Scientist: The target is RNA 2',3'-cyclic phosphodiesterase from Janthinobacterium: MSPDTHCPRLFYALWPDAATRAALAAWQARLQGKPVRVDKLHLTLAFLGQRPASDLPALLAILAQLPARPMPLLFDHASHFTQLALAWAALAQPSPALLDLRAACMRSLAQQGLAPRFEHDRFTPHVTLARQAPPPASQDFAPIAWQADELVLVESLKSSGDYRIVASRKLT

The starting nanobody, numbered sequentially, is: EVQLQASGGGLVQAGGSLRLSCAASRSTENVYSTGWYRQAPGKQRELVASIFGDRQTLYPDSVKGRFAISRDNAENTVYLQMNSLKPEDTAVYYCNTLTYSFGQFWGQGTQVTVSS

A model of the two together, with the target as the first chain:
Amino acid sequence: MSPDTHCPRLFYALWPDAATRAALAAWQARLQGKPVRVDKLHLTLAFLGQRPASDLPALLAILAQLPARPMPLLFDHASHFTQLALAWAALAQPSPALLDLRAACMRSLAQQGLAPRFEHDRFTPHVTLARQAPPPASQDFAPIAWQADELVLVESLKSSGDYRIVASRKLT
Amino acid sequence: EVQLQASGGGLVQAGGSLRLSCAASRSTENVYSTGWYRQAPGKQRELVASIFGDRQTLYPDSVKGRFAISRDNAENTVYLQMNSLKPEDTAVYYCNTLTYSFGQFWGQGTQVTVSS
Repeated sequence: MSPDTHCPRLFYALWPDAATRAALAAWQARLQGKPVRVDKLHLTLAFLGQRPASDLPALLAILAQLPARPMPLLFDHASHFTQLALAWAALAQPSPALLDLRAACMRSLAQQGLAPRFEHDRFTPHVTLARQAPPPASQDFAPIAWQADELVLVESLKSSGDYRIVASRKLT
Repeated sequence: EVQLQASGGGLVQAGGSLRLSCAASRSTENVYSTGWYRQAPGKQRELVASIFGDRQTLYPDSVKGRFAISRDNAENTVYLQMNSLKPEDTAVYYCNTLTYSFGQFWGQGTQVTVSS
């Protein structure tokens, strides 16, 4: 059996807690279109694509060792790619801690020869809320203050469309 | 950076067909979407087709049923098959990629001209 026959599709993310998920779901209720399932809401840190299972030990070590602390994130409006009919929660202000974490993640991946070929230095922190969504009728959304404290490695299961948490790290 | 090369434009009579190609320097299956946009003189750029990482597609009503987008992962190329072309399809056509980190990359345009 080839070591590459198990090639999970992976990404790193900040994973919302139950209160933050409930707040994001309240925003979704004010949007039209097809909402992202509440259990799939996340802030992507780095998309990795399909990887041979032999990469997992290094990816798990990166997860454990990234220099990250709990960070406050404030979402204050829904942004929209109008022509793609895609709505997403946007940050009120750039988060230097989040940008630093993304940069550290990309450097650690590069040092291990694991840098994704499609990722680049353009990084827009977001939580995708709805597909097939017209522009929001208003911006009457209660801001969401999220103390982000869970960093995850996630498998995207192509057959079911589900996410499976491969590993989780609580930030302290 | 992702580099995109659009080609296949030209002059065609109404009712005719063209196939546009968008060749990417990197895999198009590991991005959020790849799509085709067009811009006619004096008008804003508009989406005409998009294909997502999960192979779902999106078309505005103006081209639905006439245009088909497809992806060849082995060649890192996205195609737009344009059938039953009309003079109002005349525009410069651009391809675009949106990554999962919400980075956007645009190719150079290719001119499509449909004569009546």

Every structure here, like every gain, loss or tie, is a computational estimate rather than a measurement.

What does p.Phe102Leu do in the binder's CDR3?

Colleague: It ranks far lower than the start. Phe102 nestles against target Phe81, Leu86, Trp88 and His126, and with leucine the binder has no reliable placement. This starting interface seems to depend on the ring's broad surface.

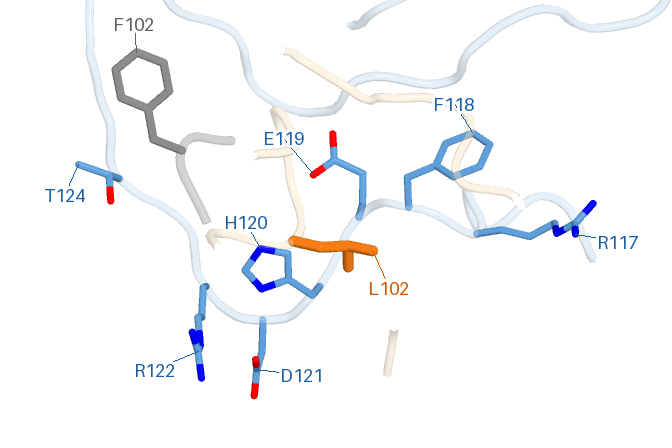
Binder p.Phe102Leu overlaid on the starting pose near target Phe118 and Thr124, with the old side chain gray, the new orange and target residues blue. These views use one predicted model apiece and draw its polar contacts as dashes; the text goes by what most predictions agree on, which may be fewer bonds.

Scientist: And p.Phe102Leu with the CDR2 mutations p.Gln56Phe and p.Leu58Lys?

Colleague: That mutant is also far inferior by the score, with an uncertain pose. Originally, Gln56 grazes target Arg131 and Leu58 rests on target Leu84. Since p.Phe102Leu already costs so much alone, the CDR2 mutations can't be judged.

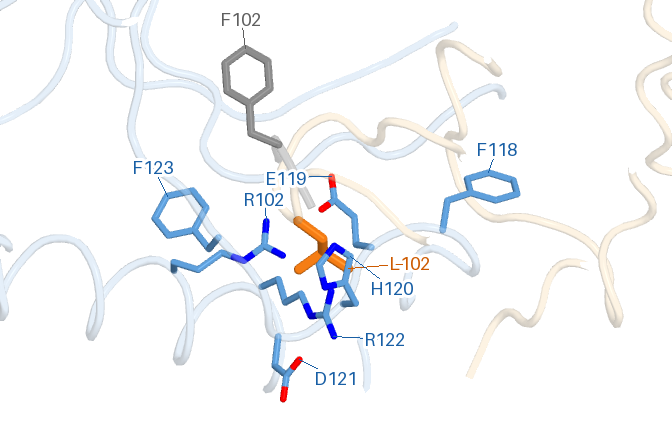
Binder p.Phe102Leu overlaid on the starting pose near target Glu119 and Phe123.

Scientist: What about p.Phe52Leu in CDR2, with p.Leu98Val and p.Tyr100His in CDR3?

Colleague: It ranks far higher and becomes the current lead. Leu52 settles onto target Leu84, which phenylalanine only brushed, and Val98 adds that same leucine to its contact with target Phe81. His100 keeps tyrosine's hydrogen bond to target Arg9 and its contact with target Phe47.

Elsewhere, binder Tyr32 reaches target Leu84, and binder Ser33 and Tyr37 gain hydrogen bonds to target Gln83, while binder Arg26 loses one to the backbone of target Arg117. Smaller side chains may let this face seat more closely, but no single mutation can take the credit.

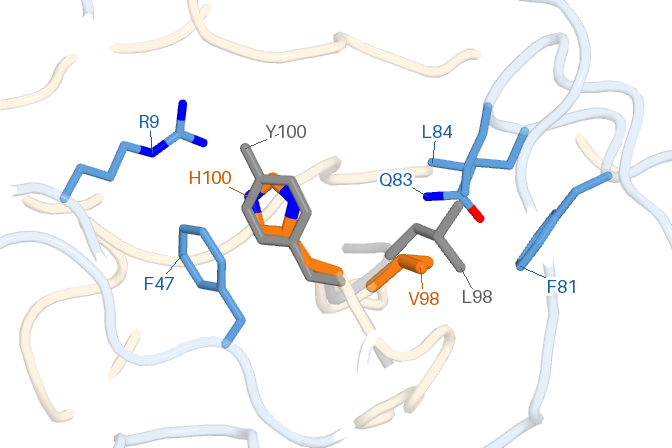
Binder p.Tyr100His and p.Leu98Val with target Arg9, Phe47, Phe81 and Leu84.

Scientist: How does that lead take p.Asn30Asp in CDR1, plus p.Val98Pro and p.Ser101Asp?

Colleague: They are predicted to impair binding severely, and no dependable pose emerges. In the lead, Asn30 makes only glancing contacts, but Ser101 hydrogen-bonds to target Arg102 and Glu119, touches target Phe123 and pairs backbones with target Thr124. Aspartate might repel that glutamate, and proline could distort CDR3.

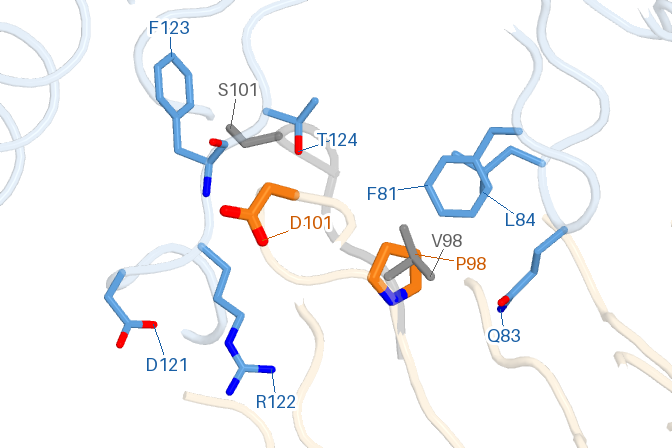
Binder p.Ser101Asp and p.Val98Pro overlaid on the lead's pose near target Phe81 and Thr124.

Scientist: What happens with p.Ser33Gly alone, in CDR1?

Colleague: It ranks about level, so the lead stays. The serine's hydrogen bond to target Gln83 disappears, as does the one from binder Thr99 to target Glu119. Neither appears essential here.

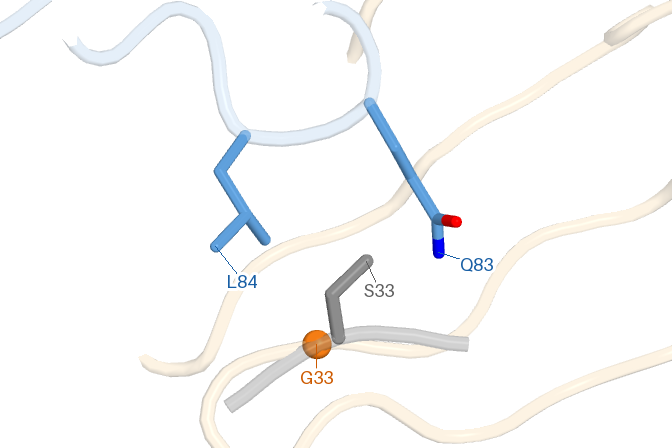
Binder p.Ser33Gly beside target Gln83 and Leu84.

Scientist: And p.Ser27Ala in CDR1, with p.Thr99Ile and p.Phe102Ile?

Colleague: By the score it is far inferior, and its placement is unresolved. Ser27 is peripheral, but isoleucine cannot reproduce Thr99's hydrogen bond to target Glu119. A branched isoleucine may also fit poorly where the lead's Phe102 lies, a patch that now includes target Leu84 and Thr124.

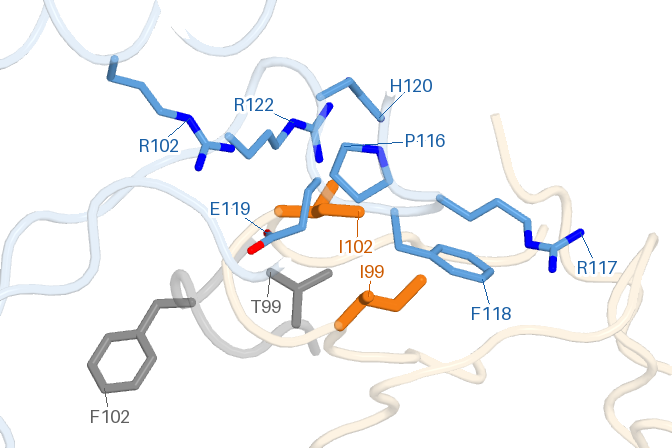
Binder p.Phe102Ile and p.Thr99Ile overlaid on the lead's pose near target Phe118 and Glu119.

Scientist: Suppose CDR3 carries p.Ser101Asn, p.Phe102Asn and p.Phe105Val?

Colleague: That ranks much lower, without a trustworthy pose. It alters Ser101's hydrogen-bonding site, removes the Phe105 ring that lies against target His120, and offers a polar amide to the largely nonpolar patch around target Trp88. Any of these could contribute.

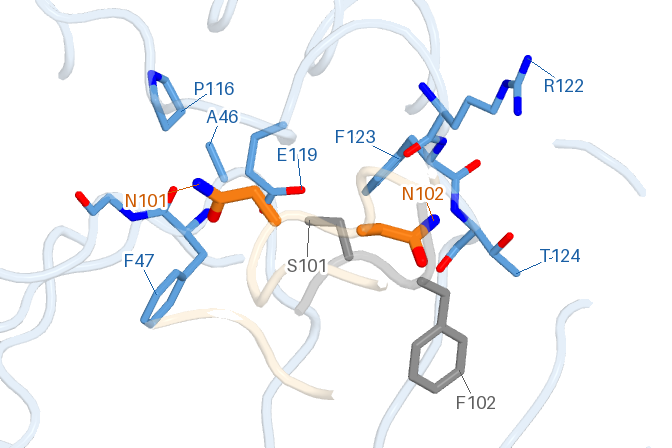
Binder p.Phe102Asn and p.Ser101Asn overlaid on the lead's pose near target Glu119 and Phe123.

Scientist: What of p.Ser27Asp, with p.Ser50Asp and p.Leu58Lys in CDR2?

Colleague: Predicted binding is greatly impaired. Asp50 loses serine's hydrogen bond to the backbone of target Gln83, Lys58 finds no steady partner, and Asp27 only skims target Arg117. Binder Arg26 regains its hydrogen bond, but binder Ser33 and Leu47 lose interactions with target Gln83. A charge at position 50 may unsettle that area, though it isn't tested alone.

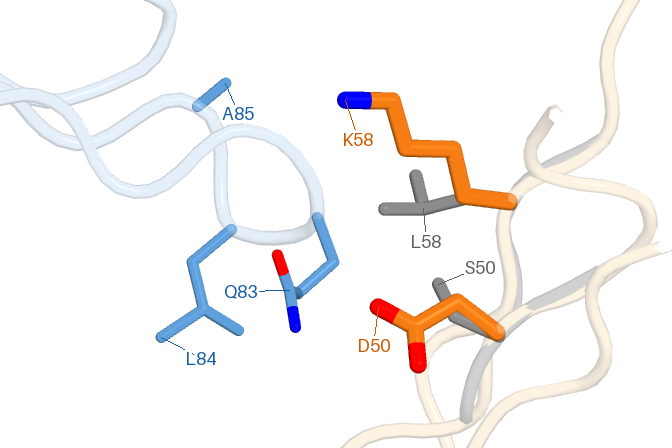
Binder p.Leu58Lys and p.Ser50Asp near target Gln83, Leu84 and Ala85, with the lead overlaid on the mutant's pose.

Scientist: How does p.Phe102Leu fare on the current lead?

Colleague: It roughly ties, and the lead keeps phenylalanine. Leucine holds on to target Trp88, Thr124 and His126 while giving up target Phe81, Leu84 and Leu86. The same mutation is very costly in the starting design, so the lead's added contacts may cushion the loss.

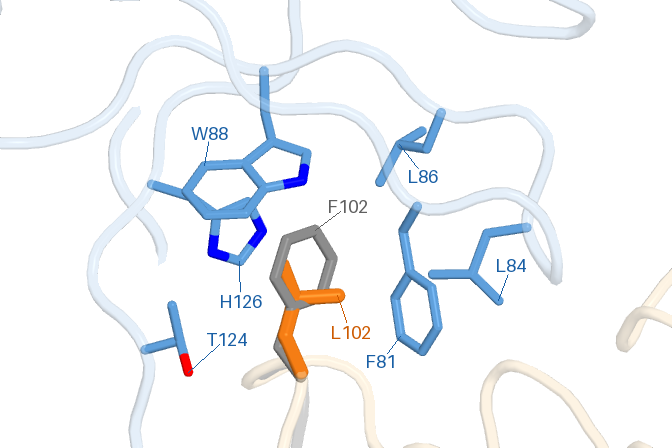
Binder p.Phe102Leu with target Phe81, Trp88 and His126.

Scientist: And p.Asn30Leu, p.Ser50Val and p.Thr97Ile, one in each CDR?

Colleague: The mutant ranks far lower and can't be placed with confidence. Valine lacks the hydroxyl that Ser50 offers the backbone of target Gln83. Asn30 hardly touches the target and Thr97 has no stable contact, so their effects, if any, may be indirect.

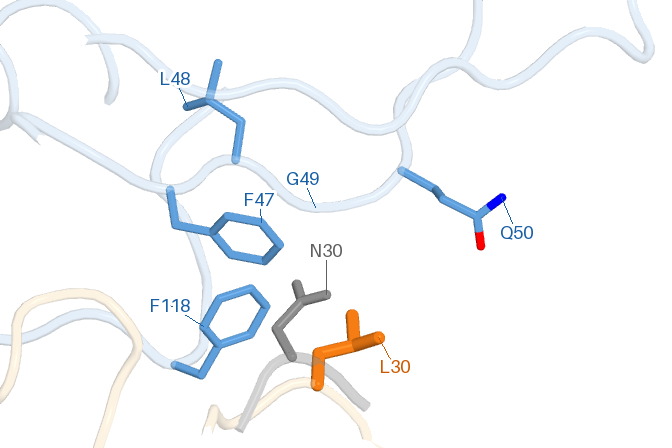
Binder p.Asn30Leu near target Phe47, Gly49 and Gln50.

Scientist: What does p.His100Trp do in CDR3?

Colleague: Predicted binding is essentially unchanged, so histidine stays. Tryptophan still lies against target Phe47 but drops the hydrogen bond to target Arg9, suggesting that the ring contact matters more.

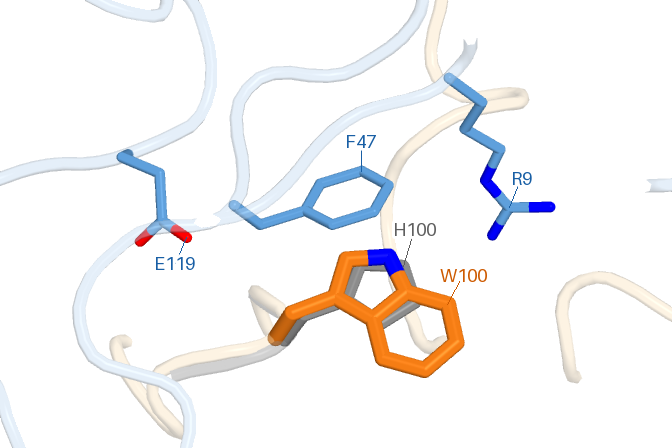
Binder p.His100Trp with target Arg9 and Phe47.

Scientist: And p.Gly35Tyr in CDR1?

Colleague: It is far inferior by the score, with no convincing pose. Gly35 sits just within reach of target Gln83, and there is probably no room for a bulky ring.

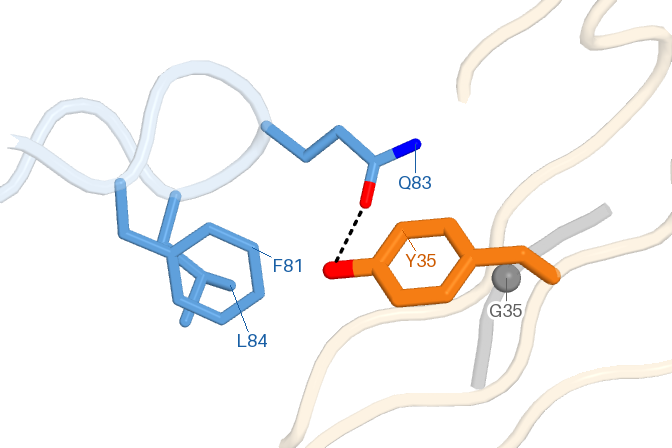
Binder p.Gly35Tyr near target Phe81, Gln83 and Leu84.

Scientist: What about p.Gln56Lys in CDR2?

Colleague: It is predicted to improve binding, and this mutant becomes the current lead. Glutamine and lysine both merely graze target Gln132, so the contacts don't explain the gain.

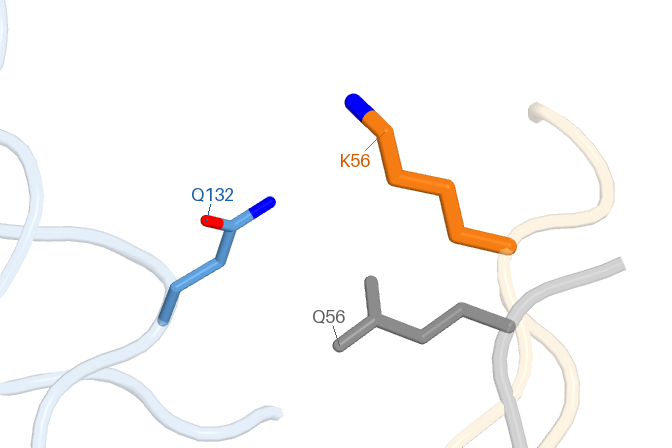
Binder p.Gln56Lys beside target Gln132.

Scientist: How about p.Arg26Gly in CDR1, with p.Ser50Tyr and p.Phe102Trp?

Colleague: Together they rank far below the new lead, leaving the pose in doubt. Glycine removes a like-charge pairing with target Arg117, but also the packing against it. The larger rings might crowd target Gln83 and the patch around target Trp88.

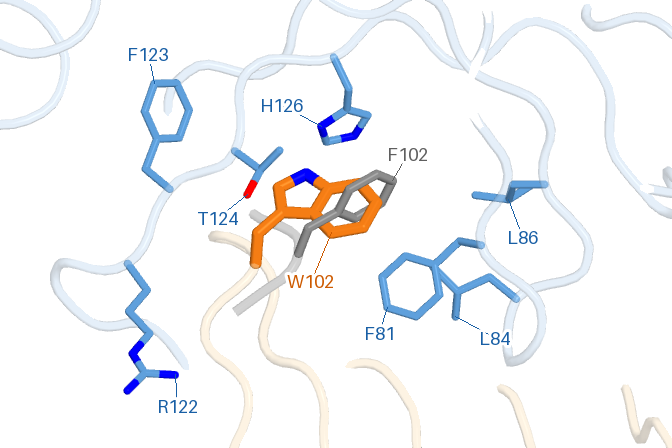
Binder p.Phe102Trp overlaid on the lead's pose near target Phe81, Leu86 and His126.

Scientist: And p.Asn30Asp and p.Tyr32Ala in CDR1, with p.His100Tyr?

Colleague: That is comparable by the score, and the lead is retained. Ala32 gives up tyrosine's packing against target Leu84 and Leu86 and its hydrogen bond to target Arg131. Asp30 trades target Phe118 for target Phe47 and Gly49, while Tyr100 makes a hydrogen bond to target Arg9 that His100 lacks in this lead. Binder Val98 also gains contact with target Gln83, and binder Thr99 and Phe105 with target Phe118. Gains and losses plausibly cancel.

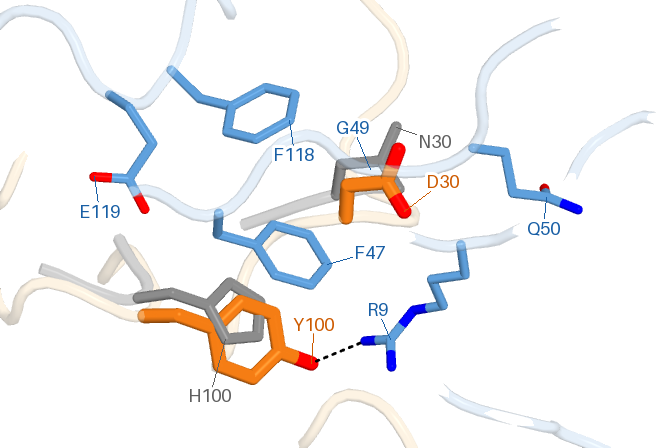
Binder p.Asn30Asp and p.His100Tyr with target Arg9, Phe47 and Gly49.

Scientist: What follows from p.His100Trp, p.Ser101Tyr and p.Phe102Gln?

Colleague: Binding is predicted to suffer heavily, and the pose is unreliable. Tryptophan alone is tolerated in the previous lead, so suspicion falls on a bulky tyrosine in Ser101's polar site and a glutamine facing the target's nonpolar patch.

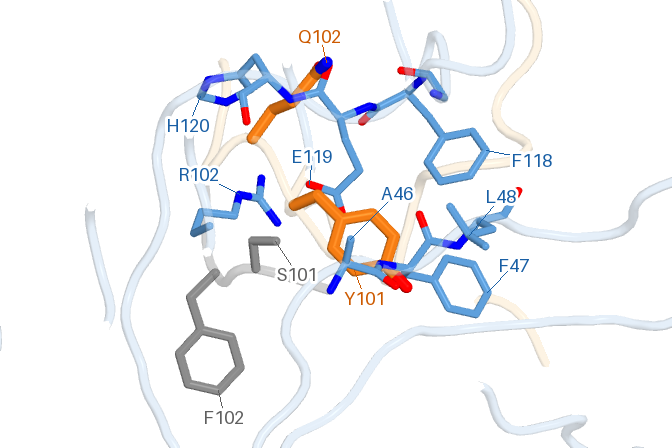
Binder p.Ser101Tyr and p.Phe102Gln overlaid on the lead's pose near target Arg102 and Glu119.

Scientist: And p.Ser101Arg by itself?

Colleague: It ranks far lower, with no credible placement, and here position 101 alone is responsible. Serine's small hydroxyl bridges target Arg102 and Glu119. Arginine is probably too long for that space, and could repel the target's arginine.

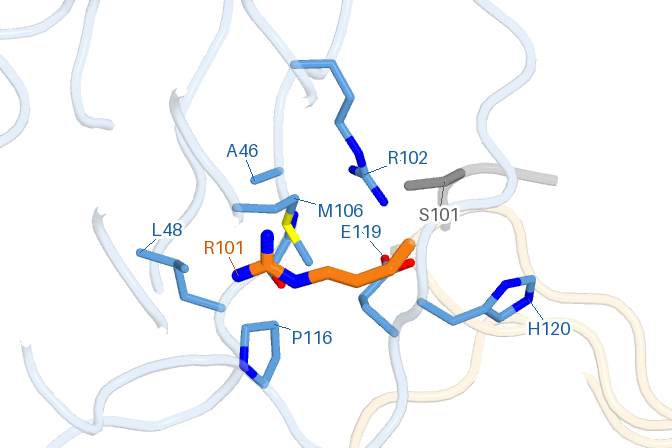
Binder p.Ser101Arg overlaid on the lead's pose near target Arg102, Met106 and Glu119.

Scientist: What about p.Tyr32Met, p.Ser101Asp and p.Phe102Ser?

Colleague: The score puts it far below the lead, and the pose is undetermined. Methionine lacks the hydroxyl that Tyr32 offers target Arg131, Asp101 could clash in charge with target Glu119, and Ser102 would cover little of the nonpolar patch. Their shares can't be separated.

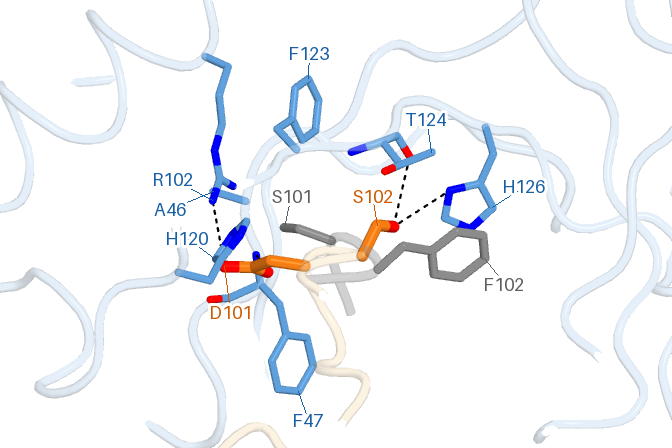
Binder p.Ser101Asp and p.Phe102Ser near target Arg102, Phe123 and His126.

Scientist: Which design is best overall?

Colleague: The one carrying p.Phe52Leu, p.Gln56Lys, p.Leu98Val and p.Tyr100His. It ranks far higher than the start and has a confidently predicted interface.

Its sequence is: EVQLQASGGGLVQAGGSLRLSCAASRSTENVYSTGWYRQAPGKQRELVASILGDRKTLYPDSVKGRFAISRDNAENTVYLQMNSLKPEDTAVYYCNTVTHSFGQFWGQGTQVTVSS

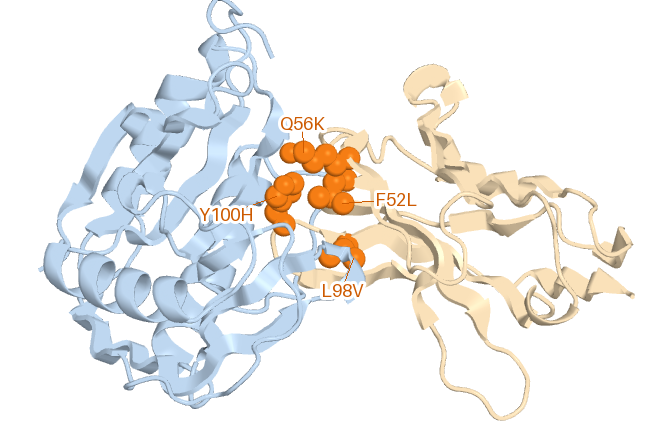
The whole complex, with the target pale blue, the binder pale orange and side chains that differ from the start as orange spheres.

Scientist: So what does this target want from a binder?

Colleague: In CDR3, the predictions favor a small serine at 101, bonded to target Arg102 and Glu119, and phenylalanine at 102 against the patch around target Phe81 and Trp88. Leucine there is tolerated only in an improved background. Position 100 accepts several aromatic rings against target Phe47.

Around target Gln83, they favor neutral hydrogen-bonding partners such as binder Tyr37 and Ser50. Against target Leu84, they favor modest hydrophobic side chains such as binder Leu52 and Val98, though these are supported only as part of a combination. Lysine is preferred over glutamine at 56 for reasons the contacts leave open.

They argue against bulk at binder positions 35 and 101 and, less directly because the evidence comes from combined mutations, against polar residues at 102 or replacing Ser50.